# Nanobody edits against a DUF1801 domain-containing protein

Target, a DUF1801 domain-containing protein from a Chloroflexota bacterium: MADSAALEAGVNRLLEEHPPGLQAIERALRATIQAAFPSAIEQVDFGNKLIAFGHSMKIRGLLFAIIAHKEHVNLQLADGADLADPTGLIEGTGKRIRHVKIRSVEAASSPGVVALILAQLAARPAA

Starting nanobody, numbered sequentially: DVQLVESGGGLVQPGGSLRLSCAASESIFSNSVMAWYRQGPGEQRELVAVILINGTAFYADSVKGRFTISRDNAKNMVYLLMSNLRPEDTAVYYCNRLFGRPWGQGTQVTVSS

Structure prediction before any mutation:
């Protein structure tokens, strides 16, 4: 059970280090993940500078991460290499882990992004 | 097996409105994420709108603010209300569960002056 106040303070502290445009994208993507995955356990990882989402914080329970880059935000997908990707959004060369580059608030809430979040949930259901 | 029937398409002038309907042969919509797709001439099928089980909806940028996806689980129906239609919206429209198979016949929407 996450402490909502502590989580929100951590998210705000992480994101305030980023340019306002990236903050807006990160917050929109976070809201999209929360809408599609309301049971998510969410944690700010200050060491790796990301927000993690999963059924648990164990490696096999982690499904998504929000990671800021210089000019975009990545949605990391734990099983991205294996997901159905009808809009062709998935990038990367990892054996399993892949990502989607998100460059706008509008893209962060797109149906294609929602579809990938749901596909990842289906690929790695709660134990 | 679930059969899907799209309806409500037609010929409409730019700026017009249409309401598309999606009916299933079985009562499975209440437990499924539903979507509308479209395929324009010579184009790949694209995802237009998604509606979650709890009713939260997401839209492609090209239709946001003009299209509304909704569901009526009691009637086993999903709808797409399209307003302020543009020639670029001309396509065959399909509904399905997200990533579902098989596809229905779709319903043609043609927007021309």
């Amino acid at each position: 059970m996450a402490d909502s106040a502590a989580l929100e303070a951590g998210v705000n502290r992480l994101l305030e280090e980023h340019p306002p445009g990236l903050q807006a994208i990160e917050r929109a993507l976070r809201a999209t993940i929360q809408a599609a995955f309301p049971s998510a356990i969410e944690q700010v990882d200050f060491g790796n500078k990301l927000i993690a989402f999963g059924h648990s914080m164990k490696i096999r329970g982690l499904l998504f991460a929000i990671i800021a880059h210089k000019e975009h935000v990545n949605l990391q997908l734990a099983d991205g290499a294996d997901l159905a990707d009808p809009t062709g959004l998935i990038e990367g060369t990892g054996k399993r882990i892949r990502h989607v580059k998100i460059r706008s608030v509008e893209a962060a809430s797109s149906p294609g992004v929602v579809a990938l979040i749901l596909a990842q949930l289906a690929a790695r259901p709660a134990a | 097996d679930v059969q899907l029937v799209e309806s409500g398409g037609g010929l409409v002038q730019p700026g017009g409105s249409l309401r598309l309907s999606c009916a299933a042969s079985e009562s499975i919509f209440s437990n499924s994420v539903m979507a509308w797709y479209r395929q324009g001439p010579g184009e790949q099928r694209e995802l237009v709108a998604v509606i979650l089980i709890n009713g939260t909806a997401f839209y492609a940028d090209s239709v946001k603010g003009r299209f509304t996806i909704s569901r009526d689980n009691a009637k086993n129906m999903v709808y797409l209300l399209m307003s302020n239609l543009r020639p670029e919206d001309t396509a065959v429209y399909y509904c399905n569960r997200l990533f579902g198979r098989p596809w229905g016949q779709g319903t043609q929407v043609t927007v021309s002056s």

All structures and binding effects described here are computational predictions, with no experimental measurement behind them.

## 1. Candidate F58M, Y59Q

The interaction made by the F58M, Y59Q variant is predicted to lose much of its strength against the starting design. Binder F58, in CDR2, rests on target S109, P111 and V114, while neighbouring Y59 only grazes the target. The candidate has no reliable pose. Flexible methionine may replace the flat ring poorly, although Y59Q could also be responsible.

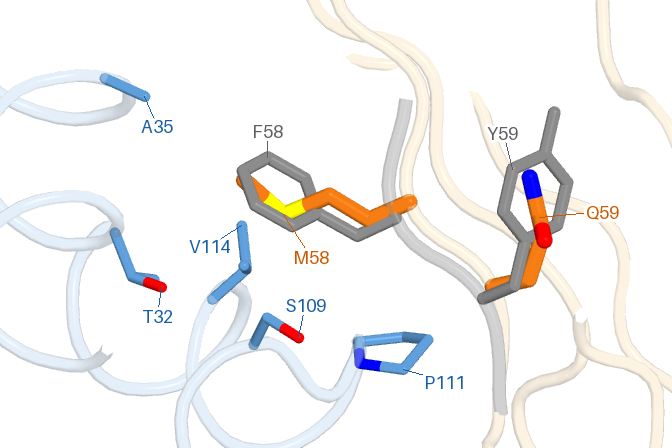
F58M and Y59Q overlaid on the earlier pose, with old side chains gray, new ones orange and target residues, including S109, P111 and V114, blue. Only one of the repeated predictions is pictured each time, with dashes for its possible hydrogen bonds; the description keeps to bonds found in a majority of the models.

## 2. Candidate F58L, F99G

In comparison to the starting design, the binder carrying F58L and F99G shows a large loss of predicted affinity. Binder F99, in CDR3, lies against target A84, P86, A115 and A119. Removing both rings plausibly sacrifices too much nonpolar surface, and no dependable pose emerges.

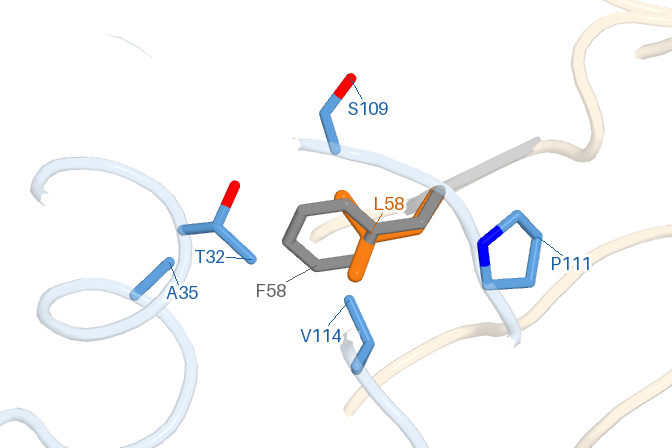
F58L overlaid on the earlier pose, beside target S109, P111 and V114.

## 3. Candidate L98V

According to the structural model, L98V increases binding to the target. The shorter CDR3 side chain keeps its contacts with target A115 and L118, and binder L52, in CDR2, gains one with target A35. Valine may let the nanobody settle more snugly against this helical surface. This candidate becomes the current lead.

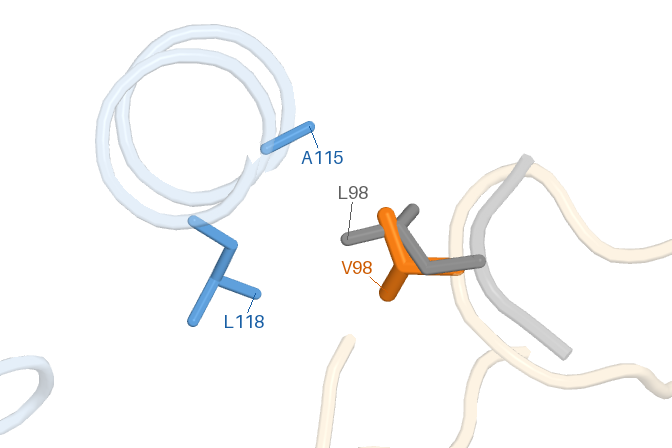
L98V beside target A115 and L118.

## 4. Candidate Y59T, V98Y

The modelled interaction of the Y59T, V98Y variant loses strength against the current lead. Tyrosine may crowd the site that binder V98 occupies on target A115 and L118, while threonine removes a ring skimming target S109, S110 and P111. The new pose is uncertain, and the two effects cannot be separated.

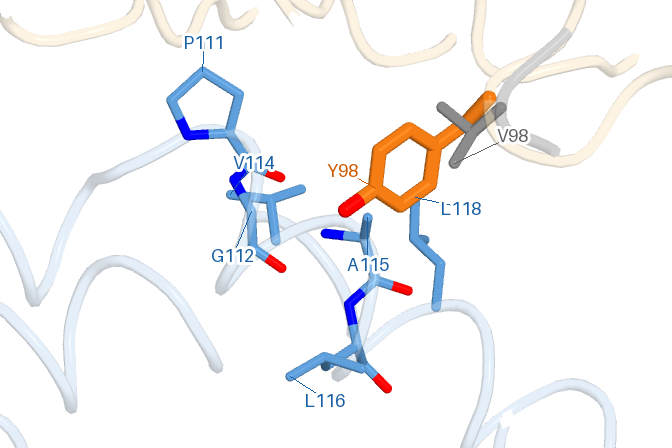
V98Y overlaid on the earlier pose, near target V114, A115 and L118.

## 5. Candidate L52A, F58Y

Compared with the current lead, the binder carrying L52A and F58Y shows a steep fall in computed affinity. Alanine may be too short to reach target A35, and tyrosine adds a polar hydroxyl where binder F58 meets target T32, S109, P111 and V114. No trustworthy pose distinguishes these possibilities.

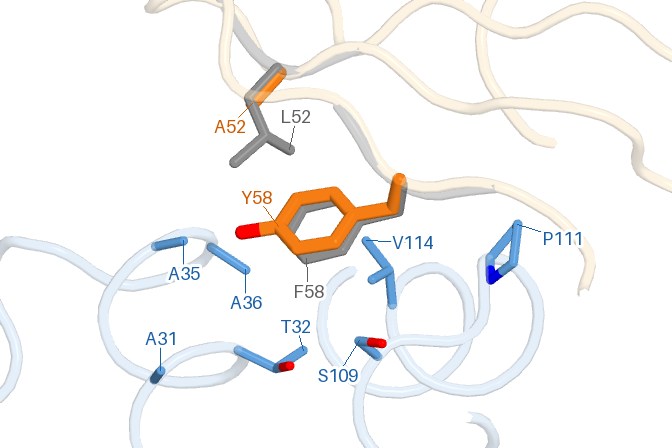
L52A and F58Y overlaid on the earlier pose, near target T32, A35, P111 and V114.

## 6. Candidate L52E, F99Y

The model indicates that L52E with F99Y greatly decreases binding. Glutamate brings a charge to the contact with target A35, whose methyl group cannot compensate for lost hydration. Tyrosine adds a hydroxyl to the ring touching target P86 and A115. The charge is a plausible cause, but the binder's placement is unresolved.

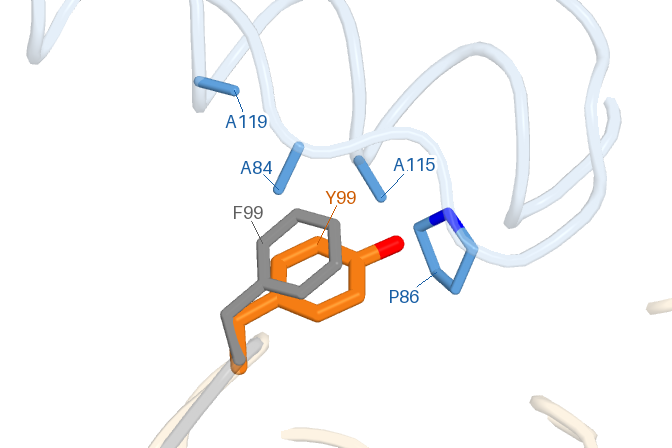
F99Y overlaid on the earlier pose, beside target A84, P86, A115 and A119.

## 7. Candidate V50S

The interaction made by the V50S variant is predicted to be far weaker than that of the current lead. Binder V50, in CDR2, sits against target P111, and with serine no reliable pose is found. This single edit suggests that the proline ring needs a nonpolar partner here.

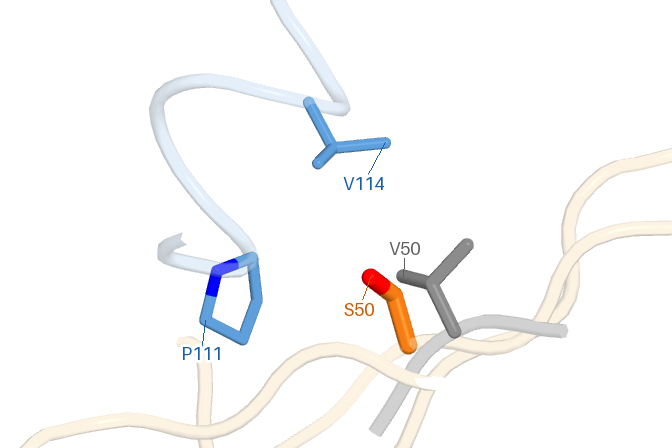
V50S beside target P111 and V114.

## 8. Candidate L52Y, F99L

Relative to the current lead, the binder carrying L52Y and F99L shows a large drop in predicted affinity. Tyrosine may be too bulky beside target A35, and leucine may cover target P86 and A115 less well than phenylalanine does. With the pose in doubt, both explanations are tentative.

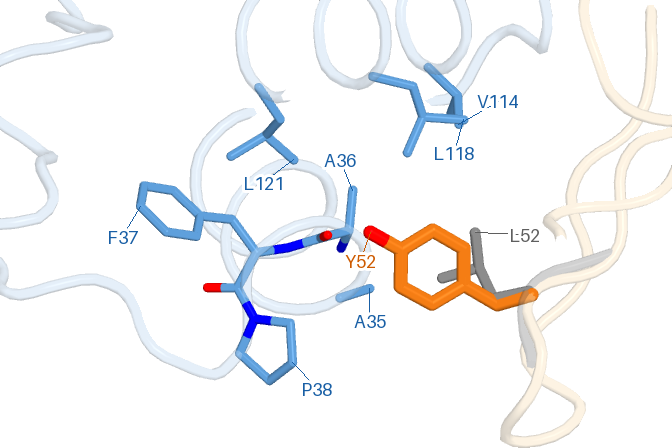
L52Y overlaid on the earlier pose, near target A35, A36 and L118.

## 9. Candidate V98Y, F99M

According to the structural model, V98Y with F99M leaves binding about unchanged. The nanobody adopts a different pose, in which its Y98 touches target L118 and hydrogen-bonds to that residue's backbone, while its M99 meets target L121 and A122. These contacts may offset those lost with target P86 and A115. The current lead is retained.

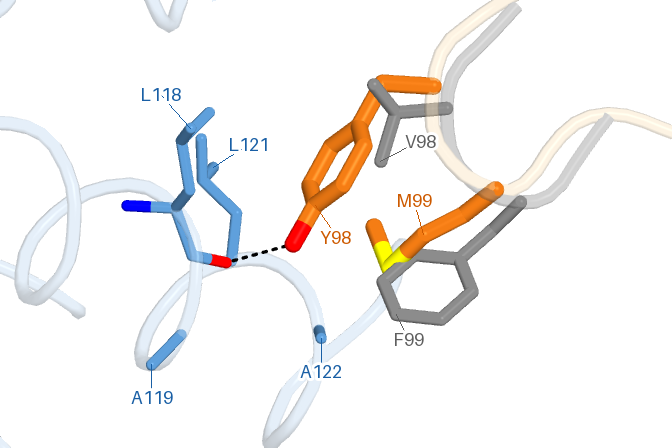
V98Y and F99M near target L118, L121 and A122, with the old binder overlaid on the new pose.

## 10. Candidate V33D, F99Y

The modelled interaction of the V33D, F99Y variant gains strength over the current lead. Binder D33, in CDR1, keeps valine's contact with target L118, which binder L52 now also reaches. The ring at position 99 shifts from target P86 and A115 to A119. Aspartate is an unlikely partner for leucine, so the repacking may explain the gain, though neither edit is isolated. Both are carried forward.

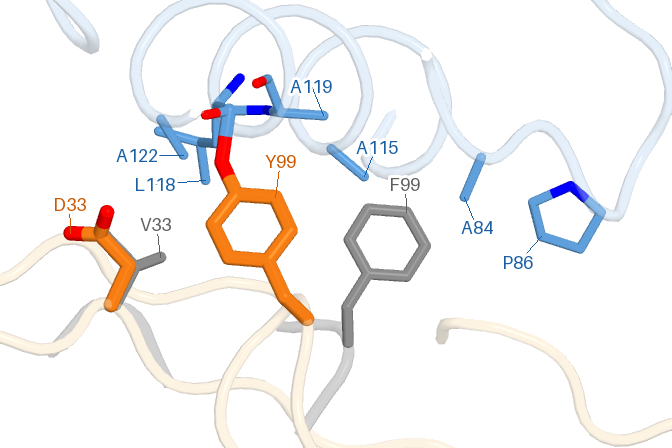
V33D and F99Y near target P86, A115, L118 and A119.

## 11. Candidate N54D, F58Y

In comparison to the current lead, the binder carrying N54D and F58Y shows a severe loss of computed affinity. Binder N54, in CDR2, only brushes target A35, whereas binder F58 lies on target T32, S109 and V114. Either the new charge or the hydroxyl could be costly to bury, and the complex cannot be placed with confidence.

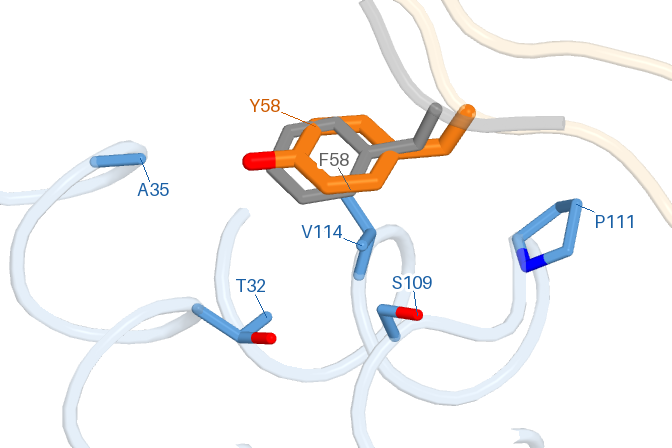
F58Y beside target T32, S109, P111 and V114.

## 12. Candidate V98I, Y99R

In the model, V98I with Y99R sharply decreases binding. Isoleucine adds bulk against target A115 and L118, and arginine replaces the ring on target A119 with a long, charged chain. Either may suit this nonpolar patch poorly, but no settled pose shows how.

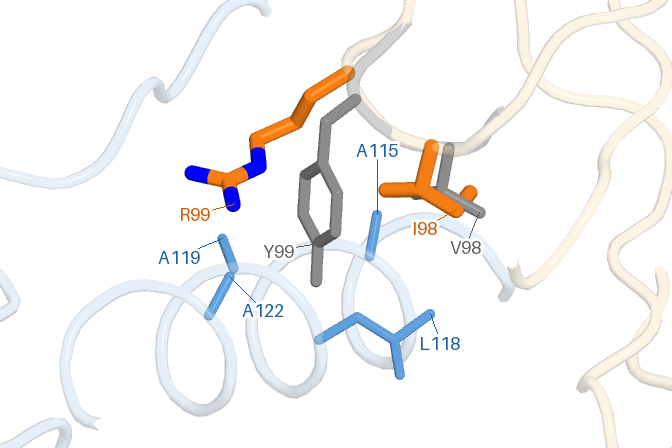
V98I and Y99R overlaid on the earlier pose, near target A115, L118 and A119.

## 13. Candidate Y59D

The interaction made by the Y59D variant is expected to lose a great deal of strength against the current lead. Binder Y59 makes only glancing contact with target P111, yet its replacement leaves no reliable pose. That contact does not explain so large an effect; the tyrosine may instead help position binder F58.

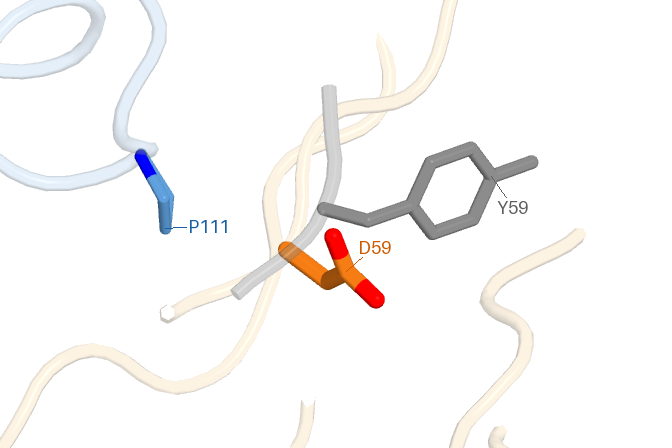
Y59D beside target P111.

## 14. Candidate N31G, N54T

Compared with the current lead, the binder carrying N31G and N54T shows a gain in predicted affinity. Binder position 31, in CDR1, has no persistent target contact before or after, and position 54 gives up its faint touch on target A35. Direct contacts do not account for the gain, which may reflect loop conformation. Both edits join the current lead.

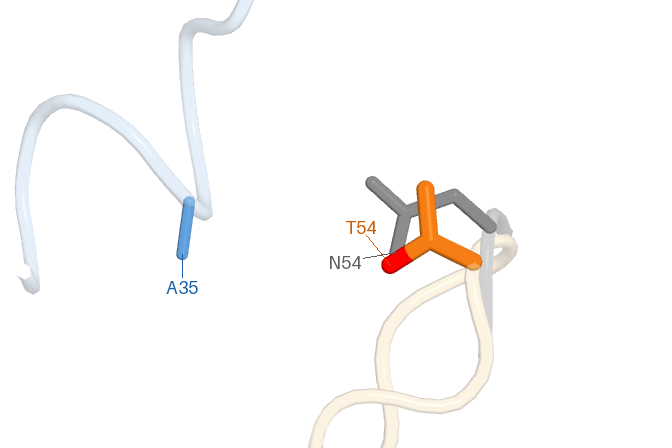
N54T near target A35.

## 15. Candidate V98L

According to the structural model, V98L greatly decreases binding. Restoring the original leucine where valine meets target A115 and L118 leaves the pose undetermined. This agrees with candidate 3 and suggests that compact shape matters here as well as hydrophobicity.

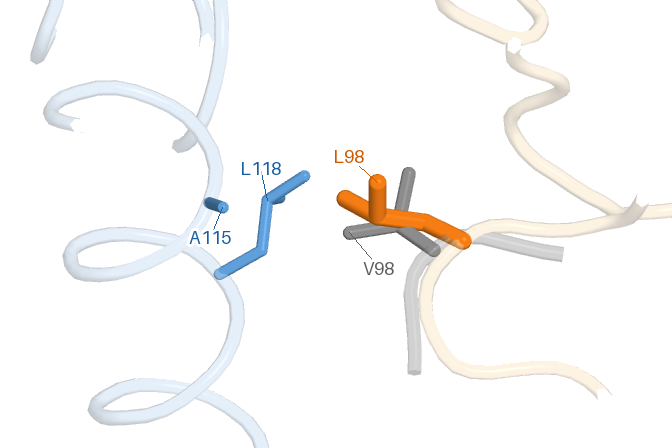
V98L beside target A115 and L118.

## 16. Candidate L52Y, Y99P

The computed interaction of the L52Y, Y99P variant is far weaker than that of the current lead. In the lead, binder Y99 touches target A115, L118 and A119 and hydrogen-bonds to the backbone of A115 and L116. Proline cannot donate a hydrogen bond and constrains the loop, while tyrosine at position 52 may crowd target A35 and L118. No credible pose remains.

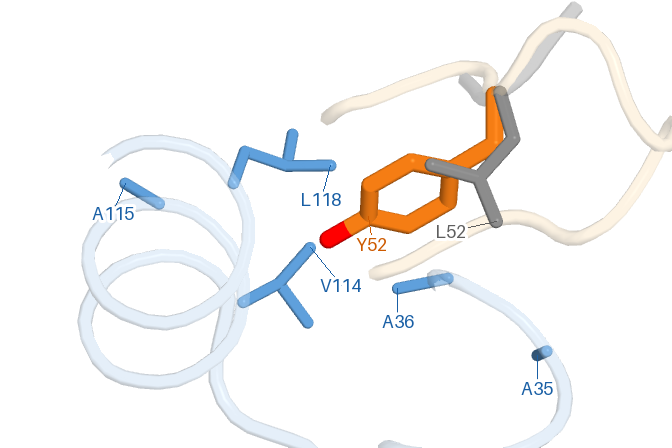
L52Y overlaid on the earlier pose, near target A35, A36 and L118.

## 17. Candidate D33G, Y99N

Relative to the current lead, the binder carrying D33G and Y99N shows a gain in modelled affinity. Glycine only grazes target L118, possibly relieving the cost of holding a carboxylate against leucine. Asparagine gives up tyrosine's packing and its bond to target L116, but keeps a hydrogen bond to the backbone of target A115. Neither edit can be credited alone, and both are carried forward.

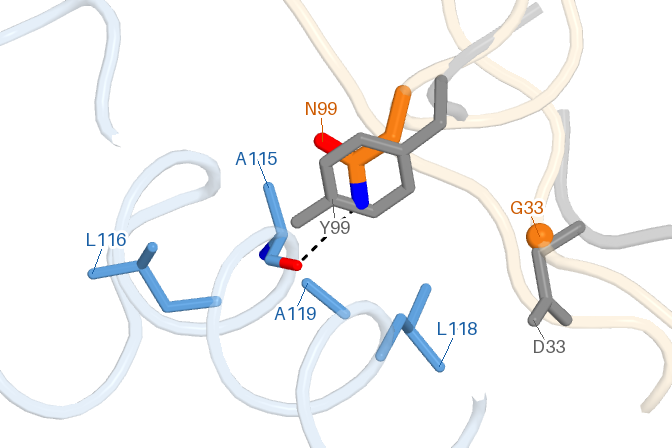
D33G and Y99N near target A115, L116, L118 and A119.

## 18. Candidate V50P, F58Y

The model indicates that V50P with F58Y strongly decreases binding. Binder P50 keeps the contact with target P111 and adds V114, while binder Y58 retains target S109, P111 and V114 but loses T32. Binder V98 and N99 both reach target A119, but the hydrogen bond to target A115 disappears. The added contacts apparently fail to compensate for a disturbed fit.

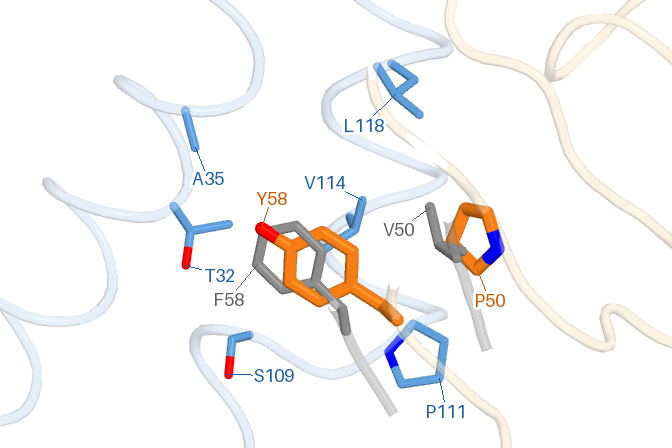
V50P and F58Y near target T32, S109, P111 and V114.

## 19. Candidate V50W, V98G

The interaction made by the V50W, V98G variant is predicted to lose much of its strength against the current lead. Tryptophan probably overfills the space beside target P111, and glycine removes the side chain resting on target A115 and L118. No dependable pose is available to confirm either effect.

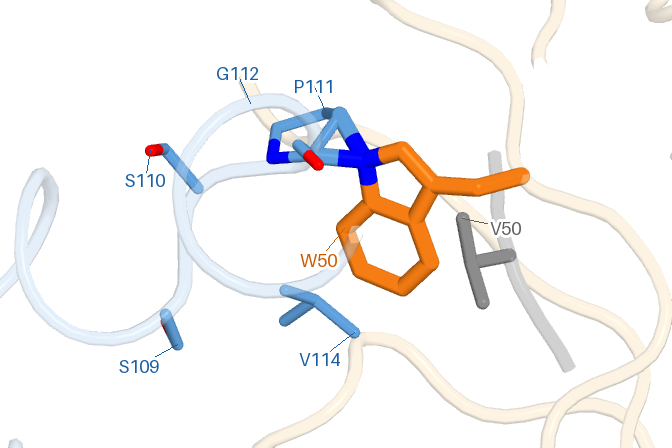
V50W overlaid on the earlier pose, near target S109, P111 and V114.

## Final design and target preferences

The best design is candidate 17: DVQLVESGGGLVQPGGSLRLSCAASESIFSGSGMAWYRQGPGEQRELVAVILITGTAFYADSVKGRFTISRDNAKNMVYLLMSNLRPEDTAVYYCNRVNGRPWGQGTQVTVSS

It carries N31G, V33G, N54T, L98V and F99N, and is predicted to bind far better than the starting nanobody, through a confidently modelled interface.

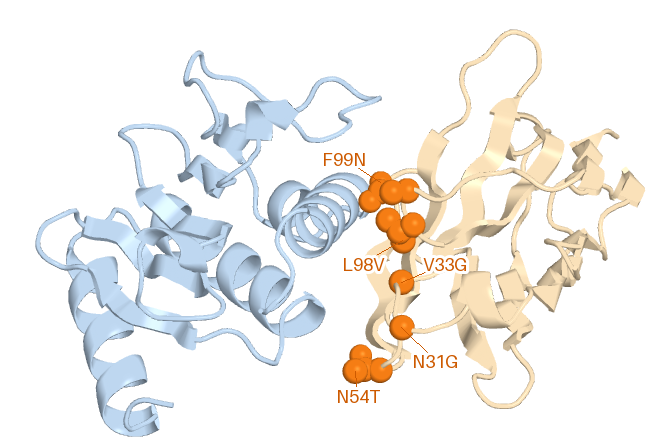
The final complex, with the target pale blue, the binder pale orange and side chains that differ from the start as orange spheres.

The predictions favor closely fitting nonpolar side chains on this largely hydrophobic, helical site. Binder framework residue L47 and CDR2 residue V50 cover target P111, while binder F58 spans target T32, S109, P111 and V114. Binder L52 bridges target A35, A36 and L118, and the compact binder V98 fits against target A115 and L118. Binder position 99 need not be aromatic: alongside G33, an asparagine bonding to the backbone of target A115 is favored. Binder G31 and T54 are favored as a pair, without lasting target contact.

The clearest changes to avoid, each predicted to be costly alone, are serine at binder position 50, aspartate at 59 and leucine at 98. The predictions also favor keeping binder L52 and F58 and avoiding proline or tryptophan at 50, although that evidence comes only from paired edits.